# Shaping a minibinder against an HrpB C-terminal domain

The target comes from Actinomycetota and is annotated as a protein containing the C-terminal domain of HrpB, an ATP-dependent RNA helicase. The site combines a short helical stretch with neighbouring loops.

Target sequence: MQSVLGWDKSSQVDRLAPRSFQPPKGRPAEINYADPTVPTISVRVQHLFGVAKHPCVLDGRVPLRIQLLSPADRPIQVTADLPGFWSGSWADVRKDMAGRYPKHDWPVNPNA

The starting binder, 87 residues long: SIEERKRGLKKLIRDILEEFLEKVKGNPDHAEFVRQAIELVEKVPADDLAKAFRKHLKENASKITDDVSQYFLRIIFFFEYLLSLIN

Predicted starting complex, target first:
């Protein structure tokens, strides 16, 4: 564990405004705080399979805006409601991704 | 009081910036950037400080690395959140 006493104040910054988000798969995604209204990440959509709760900062108060990416890092869609994306747009996105990237696994229900 | 809580918040932010200064003191441009941010904490009212910080960042973006810029942005975001709890 990094030093507690010498890092007390920067630890609050790290907890409430973290540098990165760790998806279940892949490398940490850096959180971009340049937009004063919404922190943003860019993550390959297949690396978010299994994520049923939308990631947030500020102890759950502010949802991350997620730029969903293809396996080739091309933009697919932006969401601040990942559960809504899985239950809504995912069906059409999955068909497109399966056609473009047939060697990847594109489950009908990514949270099952 | 509200003013006491704002003074406490500014002290917290100043302490965070002093820790930041220690980490970047080996780079004169980064050290000066952070030193100037500390001066803003002293001179600018809490309600105007986030705007002053963003202006400072914009004016100095070419003198600092992306890592320094992003950490400063995280400090601003943290400050704005805590200020919103006071106001």
């Amino acid at each position: 564990m990094q030093s507690v006493l010498g890092w007390d104040k920067s630890s609050q910054v790290d907890r409430l405004a973290p540098r990165s988000f760790q998806p279940p798969k892949g490398r940490p995604a850096e959180i971009n705080y340049a937009d004063p209204t919404v922190p943003t990440i860019s993550v390959r959509v297949q690396h978010l399979f299994g994520v049923a709760k939308h990631p947030c900062v500020l102890d759950g108060r502010v949802p991350l805006r997620i730029q969903l990416l293809s396996p080739a890092d091309r933009p697919i869609q932006v969401t601040a409601d990942l559960p809504g994306f899985w239950s809504g747009s995912w069906a059409d996105v999955r068909k497109d991704m399966a056609g473009r990237y047939p060697k990847h696994d594109w489950p009908v229900n990514p949270n099952a | 009081s509200i003013e006491e809580r704002k003074r406490g918040l500014k002290k917290l932010i100043r302490d965070i910036l002093e820790e930041f200064l220690e980490k970047v003191k080996g780079n004169p441009d980064h050290a000066e950037f952070v030193r100037q941010a500390i001066e803003l904490v002293e001179k600018v009212p809490a309600d105007d400080l986030a705007k002053a910080f963003r202006k400072h960042l914009k004016e100095n973006a070419s003198k600092i690395t992306d890592d320094v810029s992003q950490y400063f942005l995280r400090i601003i975001f943290f400050f704005e959140y805590l200020l919103s709890l006071i106001n």

Every structure and binding effect here is predicted by computer, not measured. Each mutant is built on the best design so far, the incumbent, and compared with it. Replaced residues always belong to the binder, and the residues they touch to the target.

## Along the binder's fourth helix

The first mutant has methionine in place of Phe78, which rests against the target's Gln12, Val13 and Leu16. Its predicted affinity rises above the starting design's, making it the incumbent. Methionine keeps Val13 and Leu16, and the binder's Tyr71 now reaches Val13. A flexible chain may fit here more easily than a rigid ring.

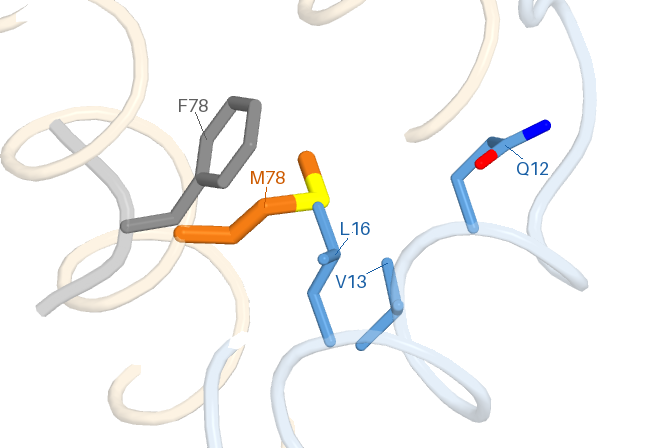
Methionine (orange) in place of Phe78 (gray), with the target's Gln12, Val13 and Leu16 (blue). Throughout, dashed lines are the polar contacts of just the one model drawn; the text follows the consensus of the predictions, so the two can differ.

Next is leucine in place of Arg74, which lies against Val13, Ala17, Arg19 and Tyr33, forms a salt bridge with Asp14 and hydrogen-bonds to Ala17's backbone. Judged against the incumbent, the modelled hold is far looser. No reliable pose emerges, plausibly because leucine can supply neither polar link.

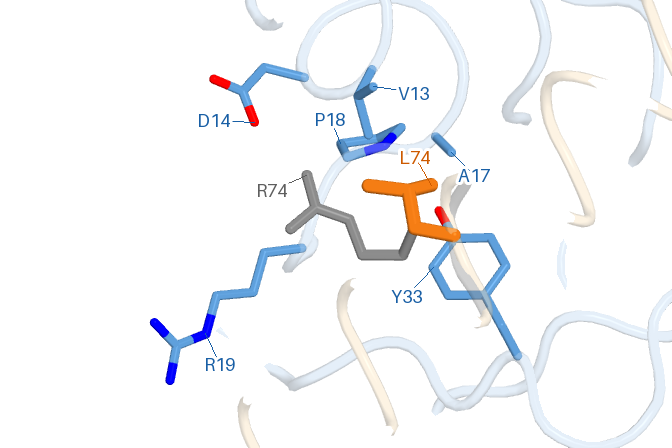
Leucine in place of Arg74, laid onto the earlier pose near the target's Asp14, Ala17 and Tyr33.

With leucine in place of Asp67, which only grazes Arg19 in the incumbent, predicted binding comes out about equal. Leucine grazes Arg19 too, so the charge seems to matter little. Aspartate stays.

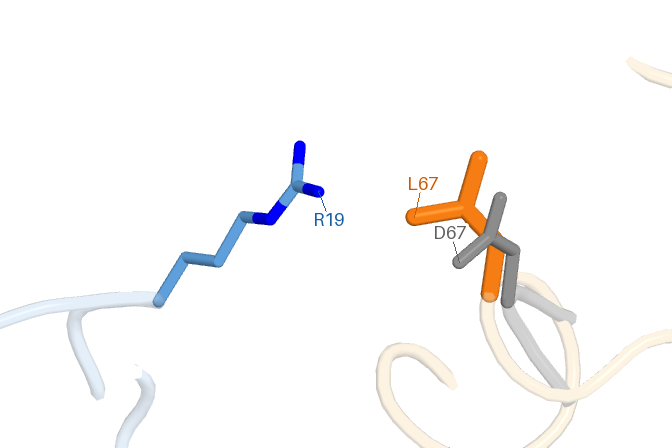
Leucine in place of Asp67, beside the target's Arg19.

Then comes valine in place of Tyr81, which leans on Leu58 and Arg61 and hydrogen-bonds to the latter. The computed outcome is an improvement, and this mutant becomes the incumbent. Valine touches Leu58 and Val62, while the binder's Phe77 gains Val62, Met78 gains Ala17 and Leu85 gains Arg61. The smaller side chain may let its neighbours settle closer.

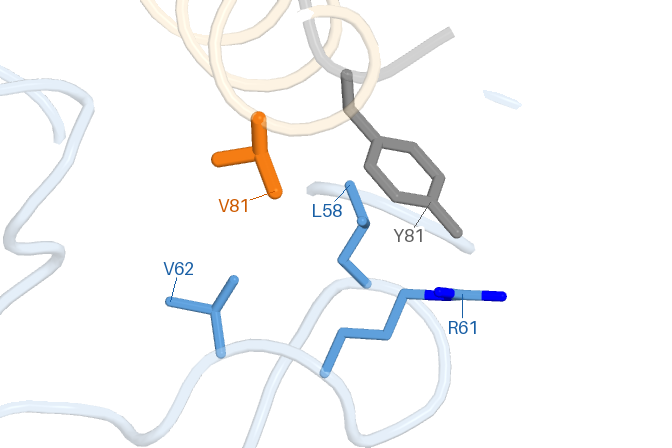
Valine in place of Tyr81, with the target's Leu58, Arg61 and Val62.

## The hydrophobic centre and its flanks

The next mutant puts methionine in place of Phe77, whose ring sits among Ala17, Tyr33, Pro36, Pro39, Val57, Leu58 and Val62. It is predicted to bind much more loosely. Its pose is uncertain, suggesting that in this design methionine cannot stand in for the broad ring.

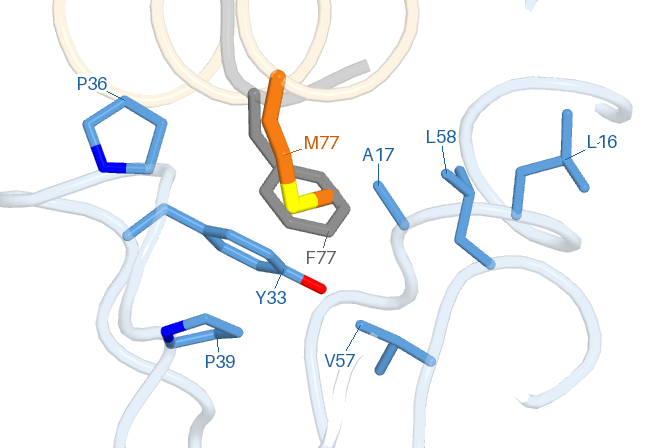
Methionine in place of Phe77, near the target's Tyr33, Pro39 and Leu58.

Phenylalanine in place of Met78, which contacts Val13, Leu16 and Ala17, restores the original residue. Predicted affinity sinks far below the incumbent's. The ring trades Ala17 for Gln12, and the binder's Glu19 gains a hydrogen bond to Ser10. The ring may hinder close seating, though these contacts hardly explain so large a drop.

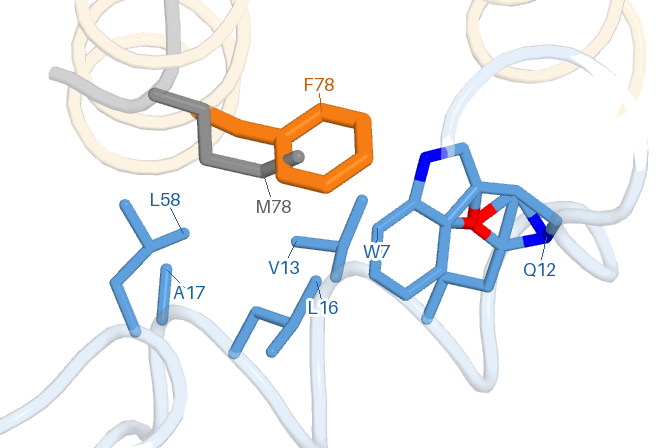
Phenylalanine in place of Met78, with the target's Gln12, Val13, Leu16 and Ala17.

One mutant combines glycine in place of Leu12, serine in place of Asp15, tyrosine in place of Leu73 and arginine in place of Phe77. The old residues respectively brush Gln12, touch Lys9, touch Ala34 and fill the hydrophobic patch around Pro39. The modelled hold is far looser, with no dependable pose. Burying arginine's charge could be costly, but no replacement can be singled out.

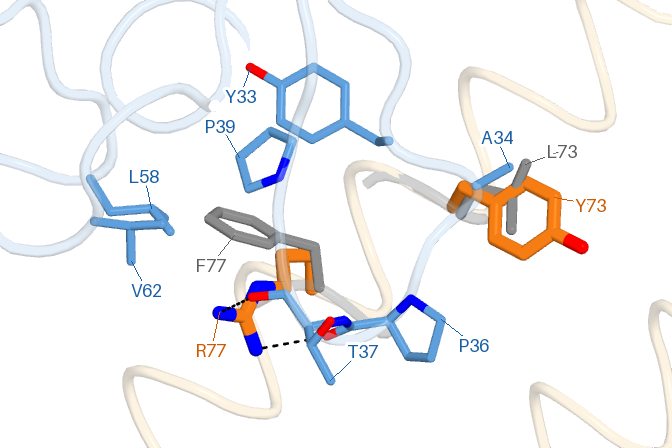
Arginine in place of Phe77 and tyrosine in place of Leu73, near the target's Tyr33, Ala34 and Pro39.

Tyrosine in place of Phe77 adds only a hydroxyl to the ring in that patch. Predicted binding comes out much weaker. Tyrosine retains just Tyr33 and Pro39, and the binder's Met78 loses Ala17. The patch probably has no room or partner for the hydroxyl.

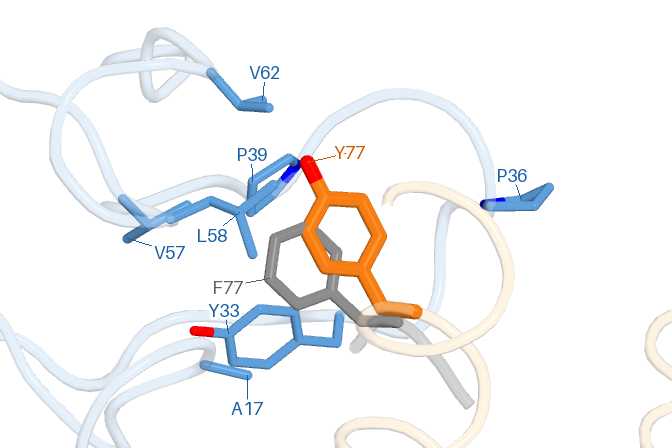
Tyrosine in place of Phe77, with the target's Tyr33, Pro39 and Leu58.

For lysine in place of Tyr71, which covers Val13, the computed outcome is a large loss. Lysine finds no lasting contact, so a ring's cover over that nonpolar side chain appears valuable.

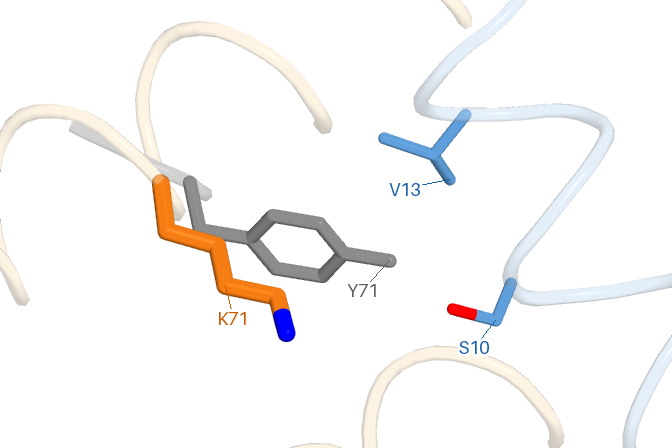
Lysine in place of Tyr71, near the target's Ser10 and Val13.

## Around the target's Val13 and Asp14

Alanine in place of Arg74 removes the side chain linking Asp14 and Ala17's backbone. The mutant is expected to bind far more loosely. It has no trustworthy pose, and any relief from the repulsion of the target's nearby Arg19 apparently cannot compensate.

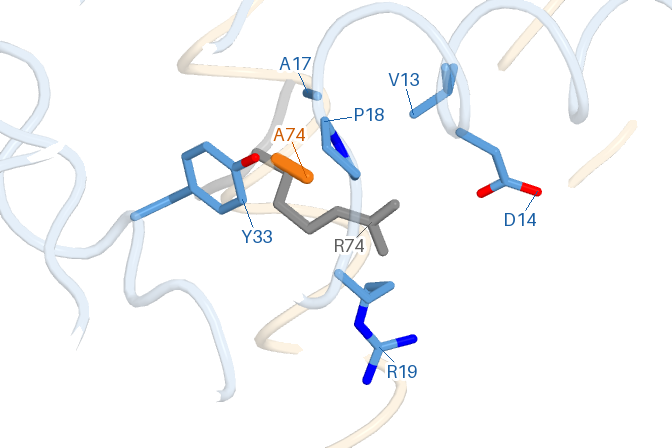
Alanine in place of Arg74, with the target's Asp14, Ala17 and Arg19.

Another mutant carries valine in place of Ile16, phenylalanine in place of Leu73, leucine in place of Arg74 and alanine in place of Val81. Ile16 touches Lys9 and Val13, Leu73 touches Ala34, Arg74 pairs with Asp14, and Val81 meets Leu58 and Val62. Predicted affinity falls far below the incumbent's, and the pose is unresolved. Leucine at 74 was damaging alone, so this says little about the others.

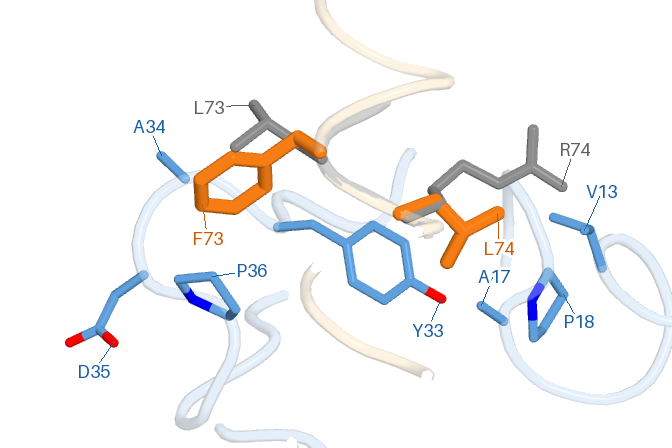
Leucine in place of Arg74 and phenylalanine in place of Leu73, laid onto the earlier pose near the target's Ala17, Tyr33 and Ala34.

Serine in place of Arg74 offers a small polar group where arginine stretches to Asp14. The modelled hold is far looser, again without a convincing pose. Taken with leucine and alanine, this suggests the position needs both reach and positive charge.

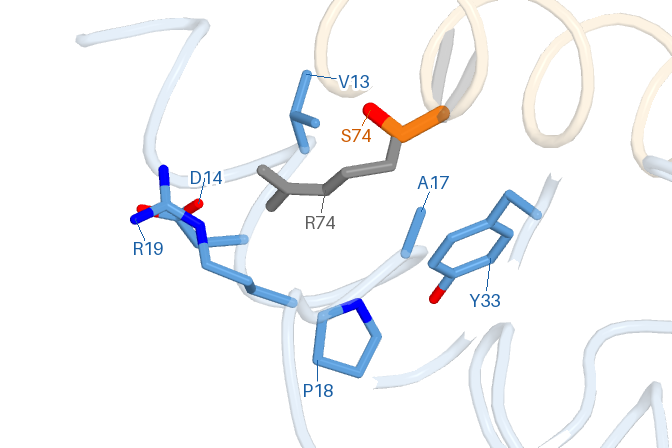
Serine in place of Arg74, laid onto the earlier pose near the target's Asp14 and Ala17.

With tyrosine in place of Met78, the residue against Val13, Leu16 and Ala17, predicted binding comes out much weaker. Tyrosine keeps Val13 and Leu16 and hydrogen-bonds to Gln12, and the binder's Leu12 gains Lys9. But Ala17 is lost, as is Val81's contact with the target's Val62. Like phenylalanine, it may prop the helix away.

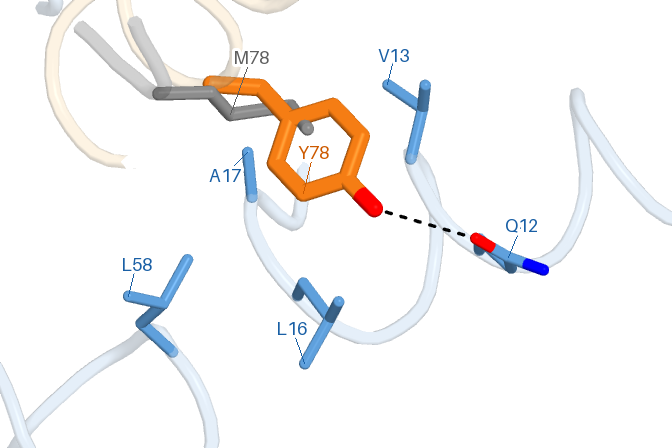
Tyrosine in place of Met78, with the target's Gln12, Val13 and Leu16.

## Across the interface and out to its rim

Next come glutamate in place of Asp15, valine in place of Ile64, lysine in place of Tyr71 and methionine in place of Phe77. Asp15 touches Lys9, Ile64 is a loop residue without steady contact, Tyr71 covers Val13, and Phe77 fills the hydrophobic patch. The computed outcome is a large loss, with no credible pose. The last two replacements each hurt alone and could account for it.

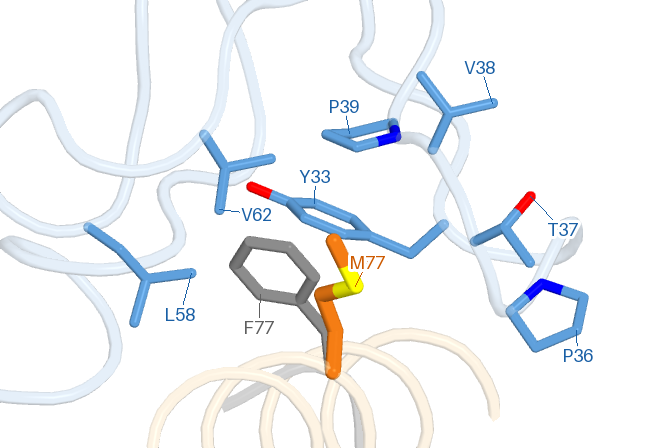
Methionine in place of Phe77, near the target's Tyr33, Pro36 and Pro39.

With histidine in place of Leu12, which just brushes the target's Gln12, the mutant is predicted to bind much like the incumbent. Histidine hydrogen-bonds to Gln12, but such a bond at the rim may gain little over one with water. Leucine stays.

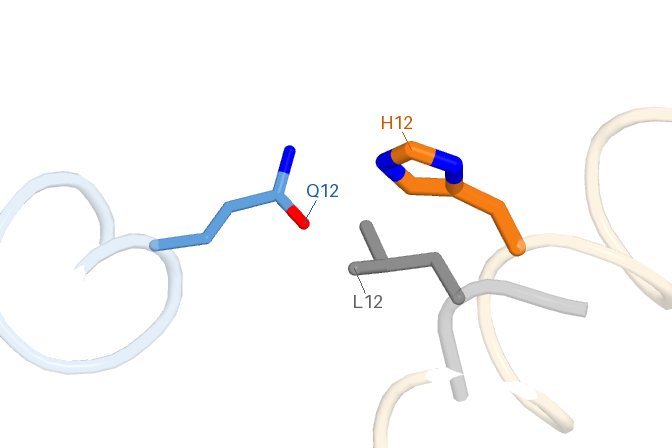
Histidine in place of Leu12, beside the target's Gln12.

The following mutant has isoleucine in place of Leu40, methionine in place of Phe77, tyrosine in place of Val81 and lysine in place of Leu82. Leu40 has no steady contact, Phe77 occupies the patch, Val81 meets Leu58 and Val62, and Leu82 skims Leu58. Predicted affinity rises above the incumbent's, and all four replacements carry forward.

Ile40 still makes no lasting contact, while Met77 lies against Tyr33, Pro36, Pro39 and Leu58. Tyr81 spans Leu16, Leu58, Asp59 and Arg61, hydrogen-bonding to Asp59, and Lys82 hydrogen-bonds to Gln12. Elsewhere, the binder's Leu12 touches Lys9, Asp15 forms a salt bridge with it, and Gln70 hydrogen-bonds to Asn32, although Met78 loses Ala17 and Leu85 loses Arg61.

Methionine at 77 fared badly beside Val81, so context matters. Perhaps the larger Tyr81 complements the slimmer Met77, but no mutant isolates the cause.

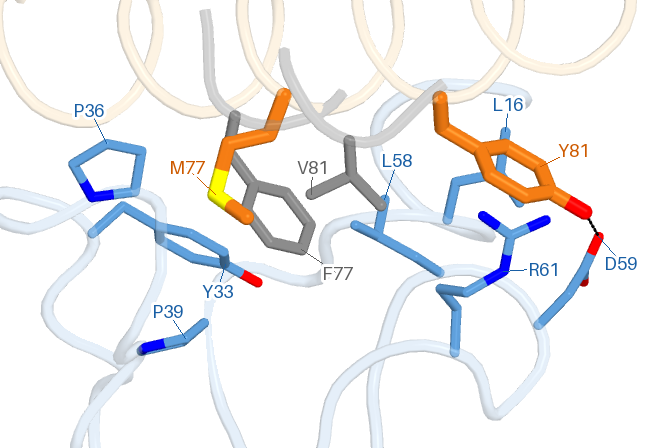
Methionine in place of Phe77 and tyrosine in place of Val81, with the target's Tyr33, Leu58, Asp59 and Arg61.

Then arginine goes in place of Leu12, which now rests on Lys9. Judged against the new incumbent, the modelled hold is looser. Arginine merely skims the target's Gln12, and both Asp15's salt bridge and Lys82's hydrogen bond disappear. A positive charge near the target's Lys9 may unsettle this edge.

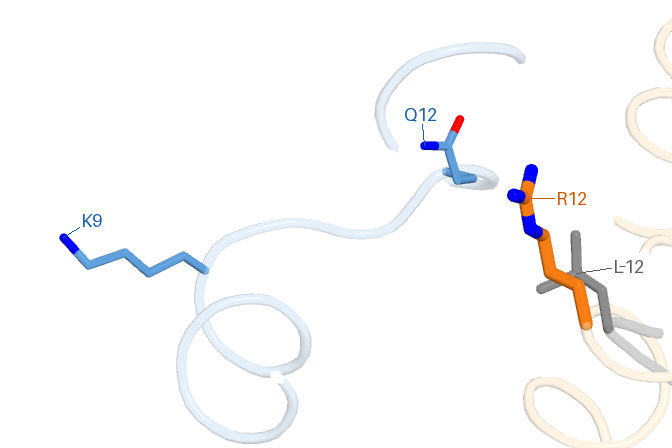
Arginine in place of Leu12, with the target's Lys9 and Gln12.

With leucine in place of Phe53, a third-helix residue lacking steady target contact, predicted binding comes out about equal. Leucine makes no lasting contact either, which likely explains the indifference. Phenylalanine stays.

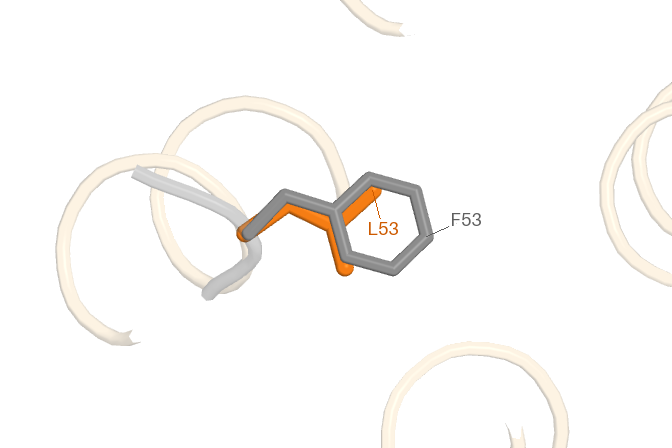
Leucine in place of Phe53, with no target residue close enough to draw.

## What this target wants

The best design differs from the start by Ile40, Met77, Met78 and Lys82. It has a confidently modelled interface and is predicted to bind far better than the starting binder.

Its sequence: SIEERKRGLKKLIRDILEEFLEKVKGNPDHAEFVRQAIEIVEKVPADDLAKAFRKHLKENASKITDDVSQYFLRIIMMFEYKLSLIN

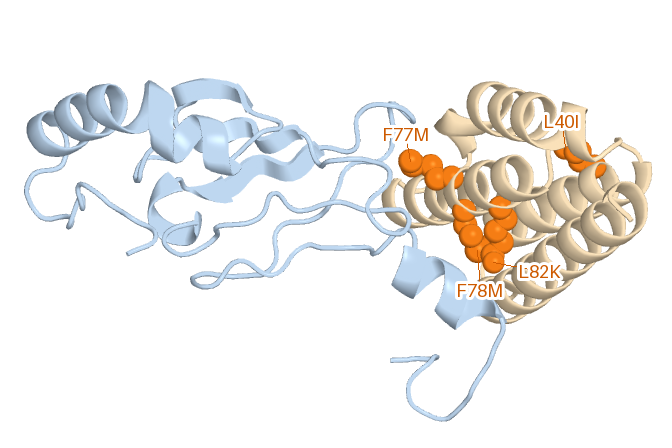
The final complex, with the target pale blue, the binder pale orange and the changed side chains as orange spheres.

The predictions favor an interface carried by the binder's fourth helix. They favor arginine at 74, reaching the target's Asp14 and Ala17 backbone, with tyrosine at 71 and flexible methionine at 78 against the target's Val13. Position 77 needs a nonpolar side chain for the patch around the target's Tyr33, Pro39 and Leu58, and is best chosen together with 81. Phenylalanine at 77 works with valine at 81, while methionine succeeds only alongside Tyr81, Lys82 and Ile40.

The predictions argue against short, uncharged residues at 74, rings at 78, tyrosine at 77, lysine at 71 and arginine at 12. Binder positions 53 and 67 tolerate leucine but gain nothing from it.